Biochemist: The target is a bacterial helix-turn-helix transcriptional regulator.

Target sequence: MRWRQIDTMNCSVARTLSVVGDRWTLLIIRDVLLGIRRFDAIQQDLQLTPHRLSDRLRKLVRDGVLRRVVYEKHPRRFEYRLTEKGFDLYPLIATMTEWGDRWMAGRAGVPVELVHQPCGHTIKPKLICPSCELKIDAREMSARPGPALRGRSMPGHETASRRGKVARTTEKTA

Starting minibinder sequence: NNEKEKKEKKEMLEDAREEFLELKEEYLEEGNVSEEDLDKEYEAFLKEAQAFLKTHEMNMENYDKYFDLKDKLKERMAALR

Structural biologist: All the structures and binding effects we discuss are computed predictions, not measurements.

Biochemist: What does E8S do to the starting binder?

Structural biologist: Binder Glu8, in helix 1, rests against target Pro50 and His51 and hydrogen-bonds to the histidine's side chain and backbone. The mutant ranks worse, so the starting design remains the current lead. No reliable bound arrangement emerges; serine is probably too short to make those bonds.

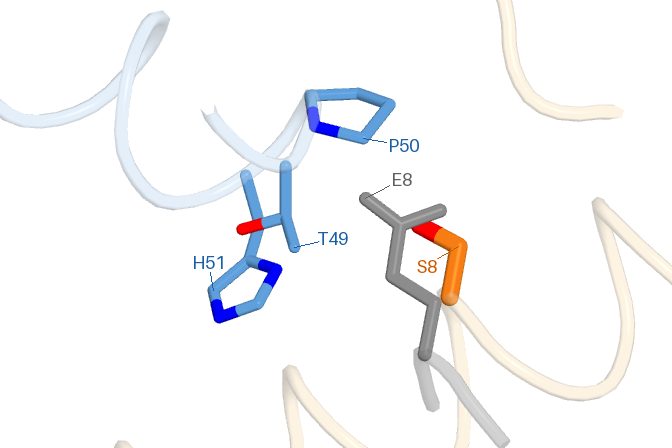
E8S, with the old side chain in gray, the new one in orange and target Thr49, Pro50 and His51 in blue. Dashes in these pictures mark polar contacts in a single prediction; a bond that most other predictions lack is treated as absent in the text.

Biochemist: And E61D, in helix 3?

Structural biologist: Binder Glu61 has no consistent partner on the target. This mutant outperforms the start in silico and becomes the current lead. Asp61 forms a salt bridge with target Arg76, while binder Met60 gains contact with target Phe78. The shorter side chain may position its carboxylate better.

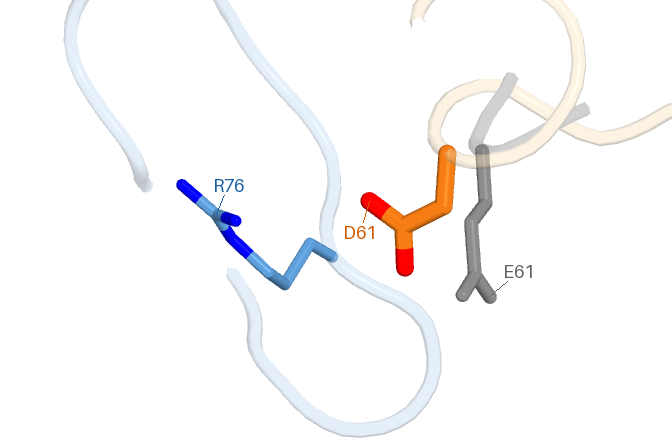
E61D shown with target Arg76.

Biochemist: What about D61L at that same position?

Structural biologist: It replaces the aspartate paired with target Arg76. The result is a far poorer predicted binder, and Asp61 stays. The complex can't be placed with confidence, plausibly because leucine offers the arginine neither charge nor side-chain hydrogen bonds.

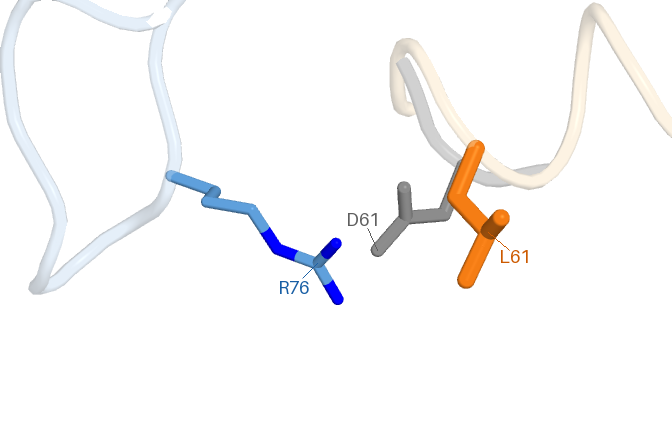
D61L shown with target Arg76.

Biochemist: How does the pair E8S/D71Y fare?

Structural biologist: Binder Glu8 touches target Pro50 and His51, and binder Asp71, in helix 3, pairs with target Arg58 and Arg62. The mutant ranks far worse and is dropped. Its binding mode is uncertain. E8S is already unfavorable alone, and losing an acid beside those arginines may add to the cost, but D71Y isn't tested separately.

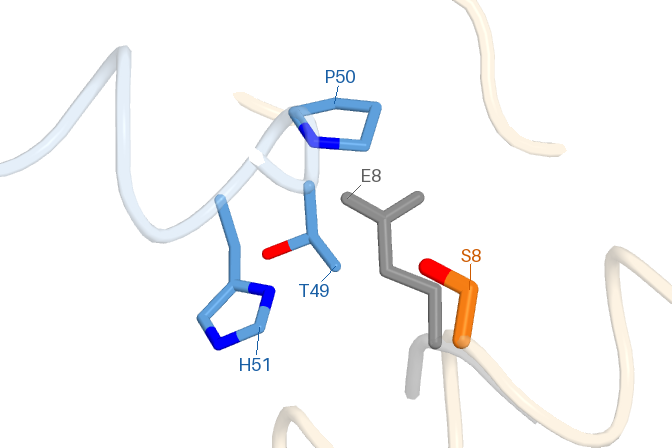
E8S with target Thr49, Pro50 and His51.

Biochemist: K70R keeps the positive charge. What happens?

Structural biologist: Binder Lys70, in helix 3, makes a salt bridge to target Asp55. Arginine gives a better predicted binder, so the current lead now carries E61D/K70R. The partner is still Asp55, so the contacts alone don't explain the gain. Perhaps the broad guanidinium group meets the carboxylate with better geometry.

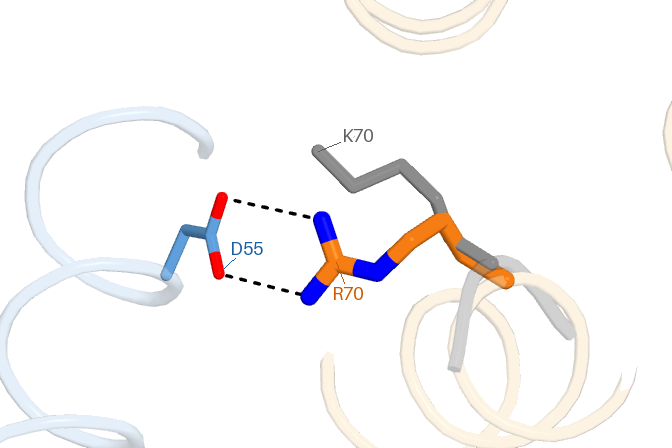
K70R alongside target Asp55.

Biochemist: What comes of E11A/R70L?

Structural biologist: Binder Glu11, in helix 1, grazes target Thr49, His51 and Arg52, while binder Arg70 pairs with target Asp55. This mutant underperforms by a wide margin in silico and isn't kept. Ala11 only brushes His51 and Leu70 has no lasting contact, although binder Asp64 gains a backbone hydrogen bond with target Arg58. The lost salt bridge is a plausible cause, but the two effects can't be separated.

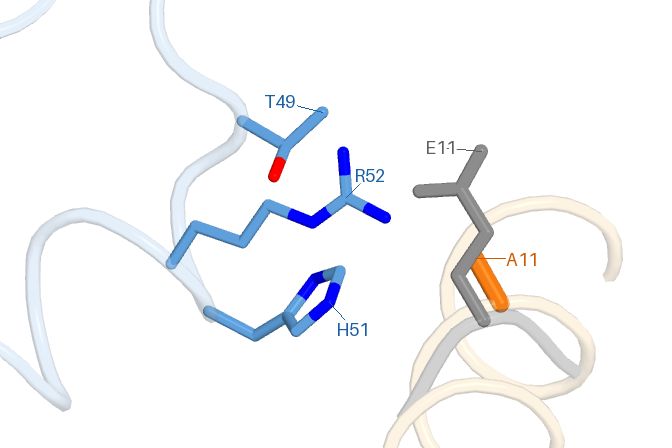
E11A with target Thr49, His51 and Arg52.

Biochemist: And R81Q, at the binder's C-terminus?

Structural biologist: Arg81 has no stable contact with the target. The mutant ranks about the same, and the current lead stands. Gln81 skims target Arg4, binder Glu30 pairs with that arginine, and binder Asp64 adds a backbone hydrogen bond with target Arg58. These additions apparently count for little.

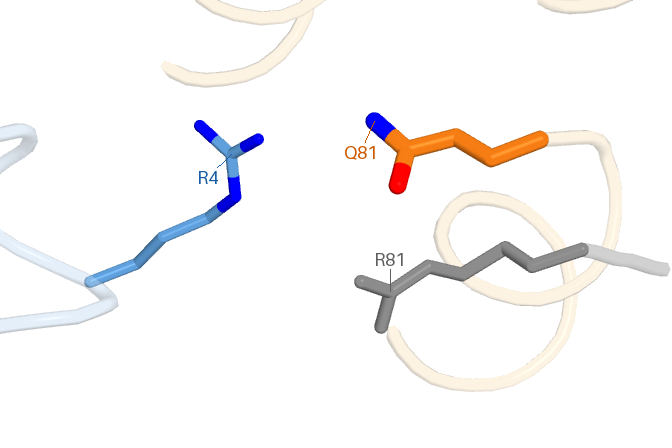
R81Q shown with target Arg4.

Biochemist: What does reversing a charge with E11K do?

Structural biologist: Binder Glu11 makes only glancing contact with target Thr49, His51 and Arg52. The lysine mutant ranks far worse and is set aside. There is no trustworthy complex to inspect, but a positive charge near Arg52 could be repelled.

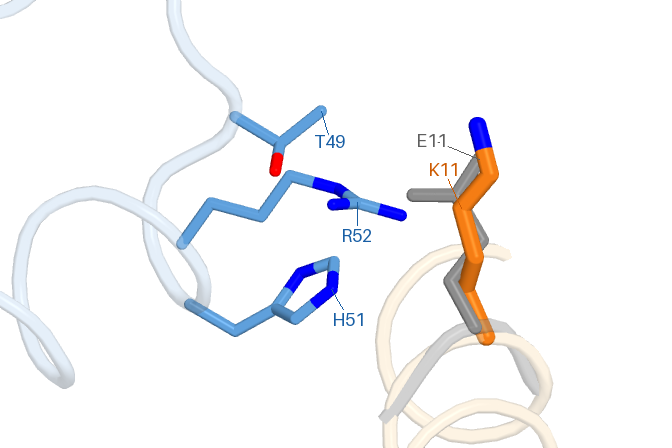
E11K with target Thr49, His51 and Arg52.

Biochemist: How about E8Q?

Structural biologist: This changes the binder glutamate that lies against target Pro50 and hydrogen-bonds to His51. The mutant is a much poorer predicted binder, so Glu8 stays. Its placement on the target is unresolved. Glutamine has about the same reach, so together with E8S this suggests that length is insufficient and the carboxylate itself matters.

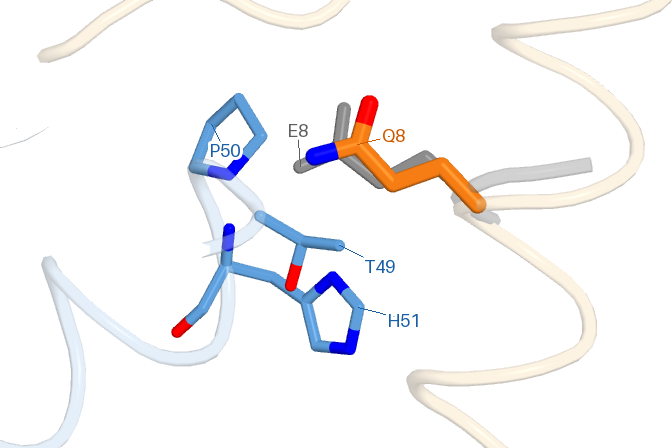
E8Q with target Thr49, Pro50 and His51.

Biochemist: And N2L, at the beginning of helix 1?

Structural biologist: Binder Asn2 has no regular contact with the target. The ranking is essentially unchanged, and the substitution isn't carried forward. Leu2 finds no partner either, though binder Asp61 now nestles against target Arg76. Position 2 seems to lie outside the interface.

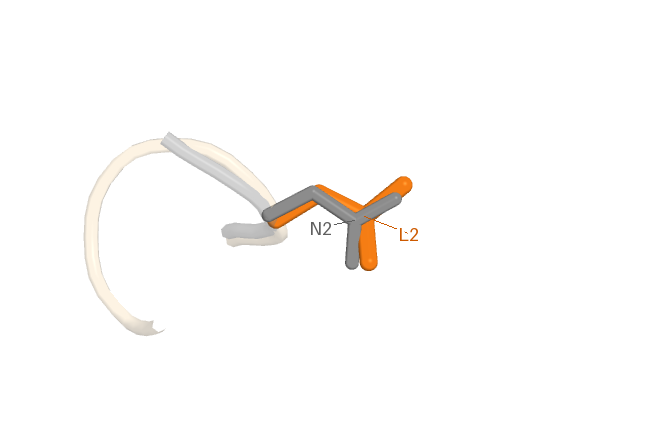
N2L, with no target residue near enough to be drawn.

Biochemist: What happens with E11S/M60E?

Structural biologist: Binder Glu11 brushes target Thr49, His51 and Arg52, and binder Met60, in helix 3, leans on target Phe39 and Phe78. The mutant ranks far better and becomes the current lead. Ser11 lightly touches His51 and Arg52. Glu60 lies against target Phe39, Arg77 and Phe78 and hydrogen-bonds to the Phe78 backbone, despite the like charge of target Asp40 nearby.

Binder Asn59 and Asp61 also meet target Pro75, and Asp61 hydrogen-bonds to the backbone of target Arg76, while binder Tyr63 loses contact with target Ser54. Glutamate may preserve methionine's packing while anchoring this strand and loop, but neither substitution can be credited alone.

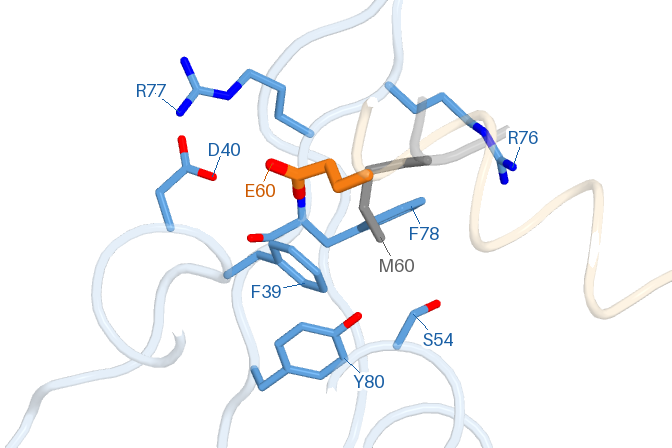
M60E among target Phe39, Asp40, Ser54, Arg76, Arg77, Phe78 and Tyr80.

Biochemist: Where does E60D/F67W come out?

Structural biologist: Binder Glu60 has the contacts just described, and binder Phe67, in helix 3, lies across target His51, Ser54, Asp55 and Arg58. In silico, the pair greatly underperforms the current lead, which is retained. No dependable complex is predicted. Aspartate may fall short of the target's Phe78 backbone, tryptophan may crowd the target helix, or both.

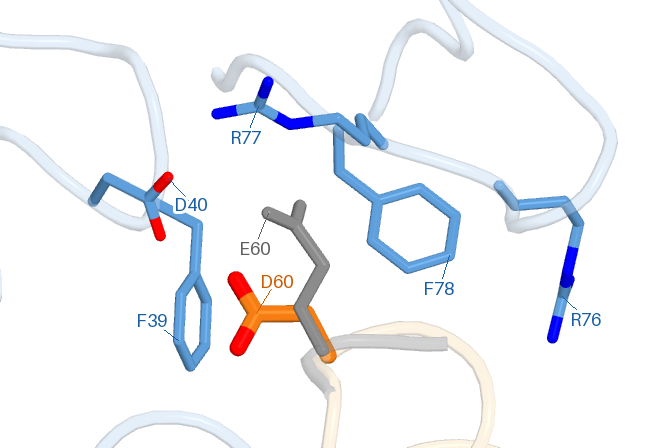
E60D laid onto the earlier design's pose, with target Phe39, Asp40, Arg76, Arg77 and Phe78.

Biochemist: E26D/D61E shortens one acid and lengthens another. What follows?

Structural biologist: Binder Glu26, in helix 1, touches target Arg2, pairs with Arg4 and hydrogen-bonds to Gln5. Binder Asp61 sits against target Pro75 and Arg76, engaging the arginine's charge and backbone. The mutant ranks worse and isn't adopted.

Asp26 pairs with target Arg2 and Arg4 but loses Gln5, while Glu61 keeps the aspartate's contacts. Binder Glu22 takes over from Leu23 against target Arg4, binder Asp64 loses its salt bridge to target Arg76, and binder Glu60 is no longer close to target Asp40. Small shifts in fit may be responsible, but these mixed changes give no clear cause.

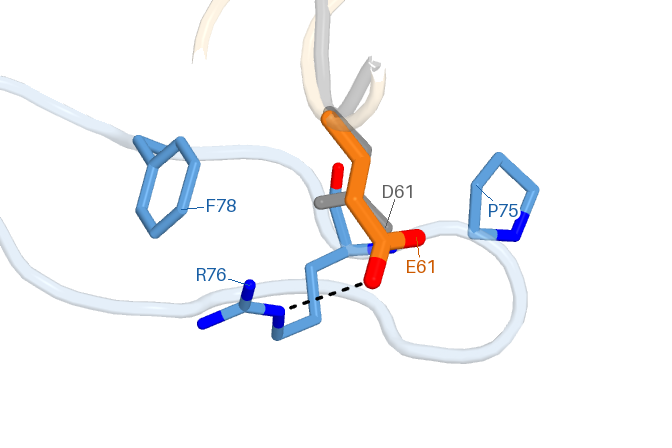
D61E with target Pro75, Arg76 and Phe78.

Biochemist: What about D61K/F67M?

Structural biologist: Binder Asp61 engages target Pro75 and Arg76, and binder Phe67 covers target His51, Ser54, Asp55 and Arg58. Replacing both gives a far poorer predicted binder, so neither substitution is kept. The bound arrangement is too uncertain to read. Lysine may repel Arg76 and methionine lacks the ring's flat surface, though their shares are unknown.

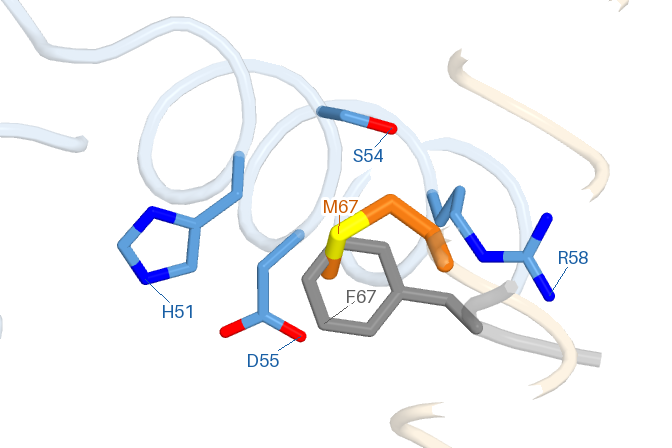
F67M with target His51, Ser54, Asp55 and Arg58.

Biochemist: And F67L by itself?

Structural biologist: It removes the same ring from target His51, Ser54, Asp55 and Arg58. The mutant underperforms in silico, leaving the current lead in place. Leu67 keeps the other contacts but loses His51, suggesting that a smaller aliphatic side chain can't span this patch.

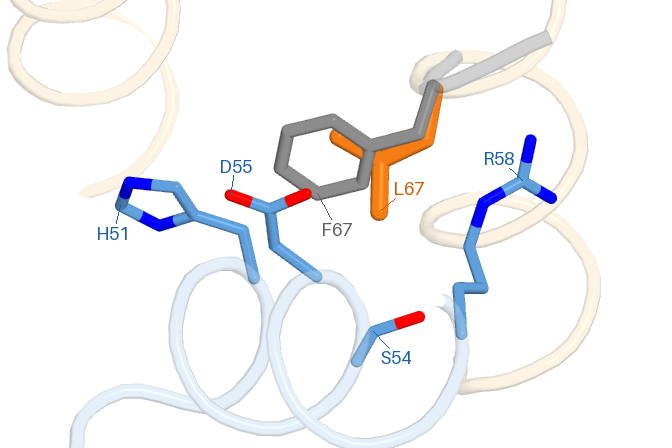
F67L with target His51, Ser54, Asp55 and Arg58.

Biochemist: Which design is best overall?

Structural biologist: The one carrying E11S/M60E/E61D/K70R. It ranks far better than the start, and its interface is predicted with confidence.

Final sequence: NNEKEKKEKKSMLEDAREEFLELKEEYLEEGNVSEEDLDKEYEAFLKEAQAFLKTHEMNEDNYDKYFDLRDKLKERMAALR

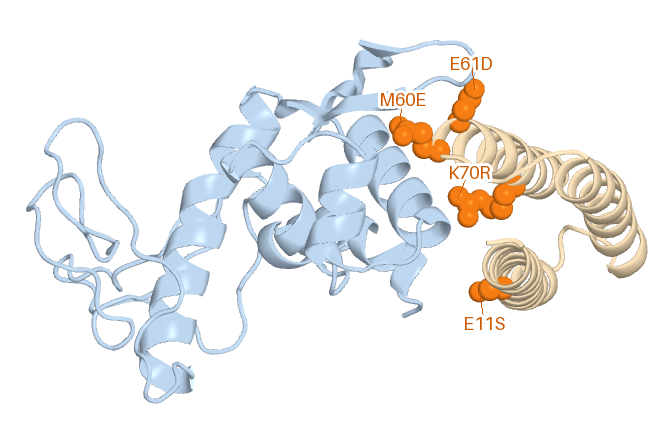
The whole final complex, with the target in pale blue, the binder in pale orange and side chains that differ from the start as orange spheres.

Biochemist: So what does this target want from a binder?

Structural biologist: The predictions favor a largely acidic face against the target's arginines, with close packing around its His51. In binder helix 1, they prefer glutamate at position 8, hydrogen-bonded to that histidine. In helix 3, they favor aspartate at 61 for target Arg76, phenylalanine at 67 across the target helix, and arginine at 70 for target Asp55. Glutamate at 60, reaching the target's Phe78 backbone, is favored together with a small serine at 11.

The modelled interface also uses binder Asp64, Asp68 and Asp71 around target Arg58, binder Met12, Asp15 and Tyr63 at target His51, and binder Glu26 and Glu29 by the target's N-terminal arginines, though none is varied alone.

The predictions argue against serine or glutamine at binder position 8, lysine at 11, and leucine at 61 or 67. Removing the charge at 70 or 71, shortening the acid at 26 or 60, placing lysine at 61, and using tryptophan or methionine at 67 also look unfavorable, but only on the evidence of paired substitutions. The changes at the binder's two ends make little predicted difference.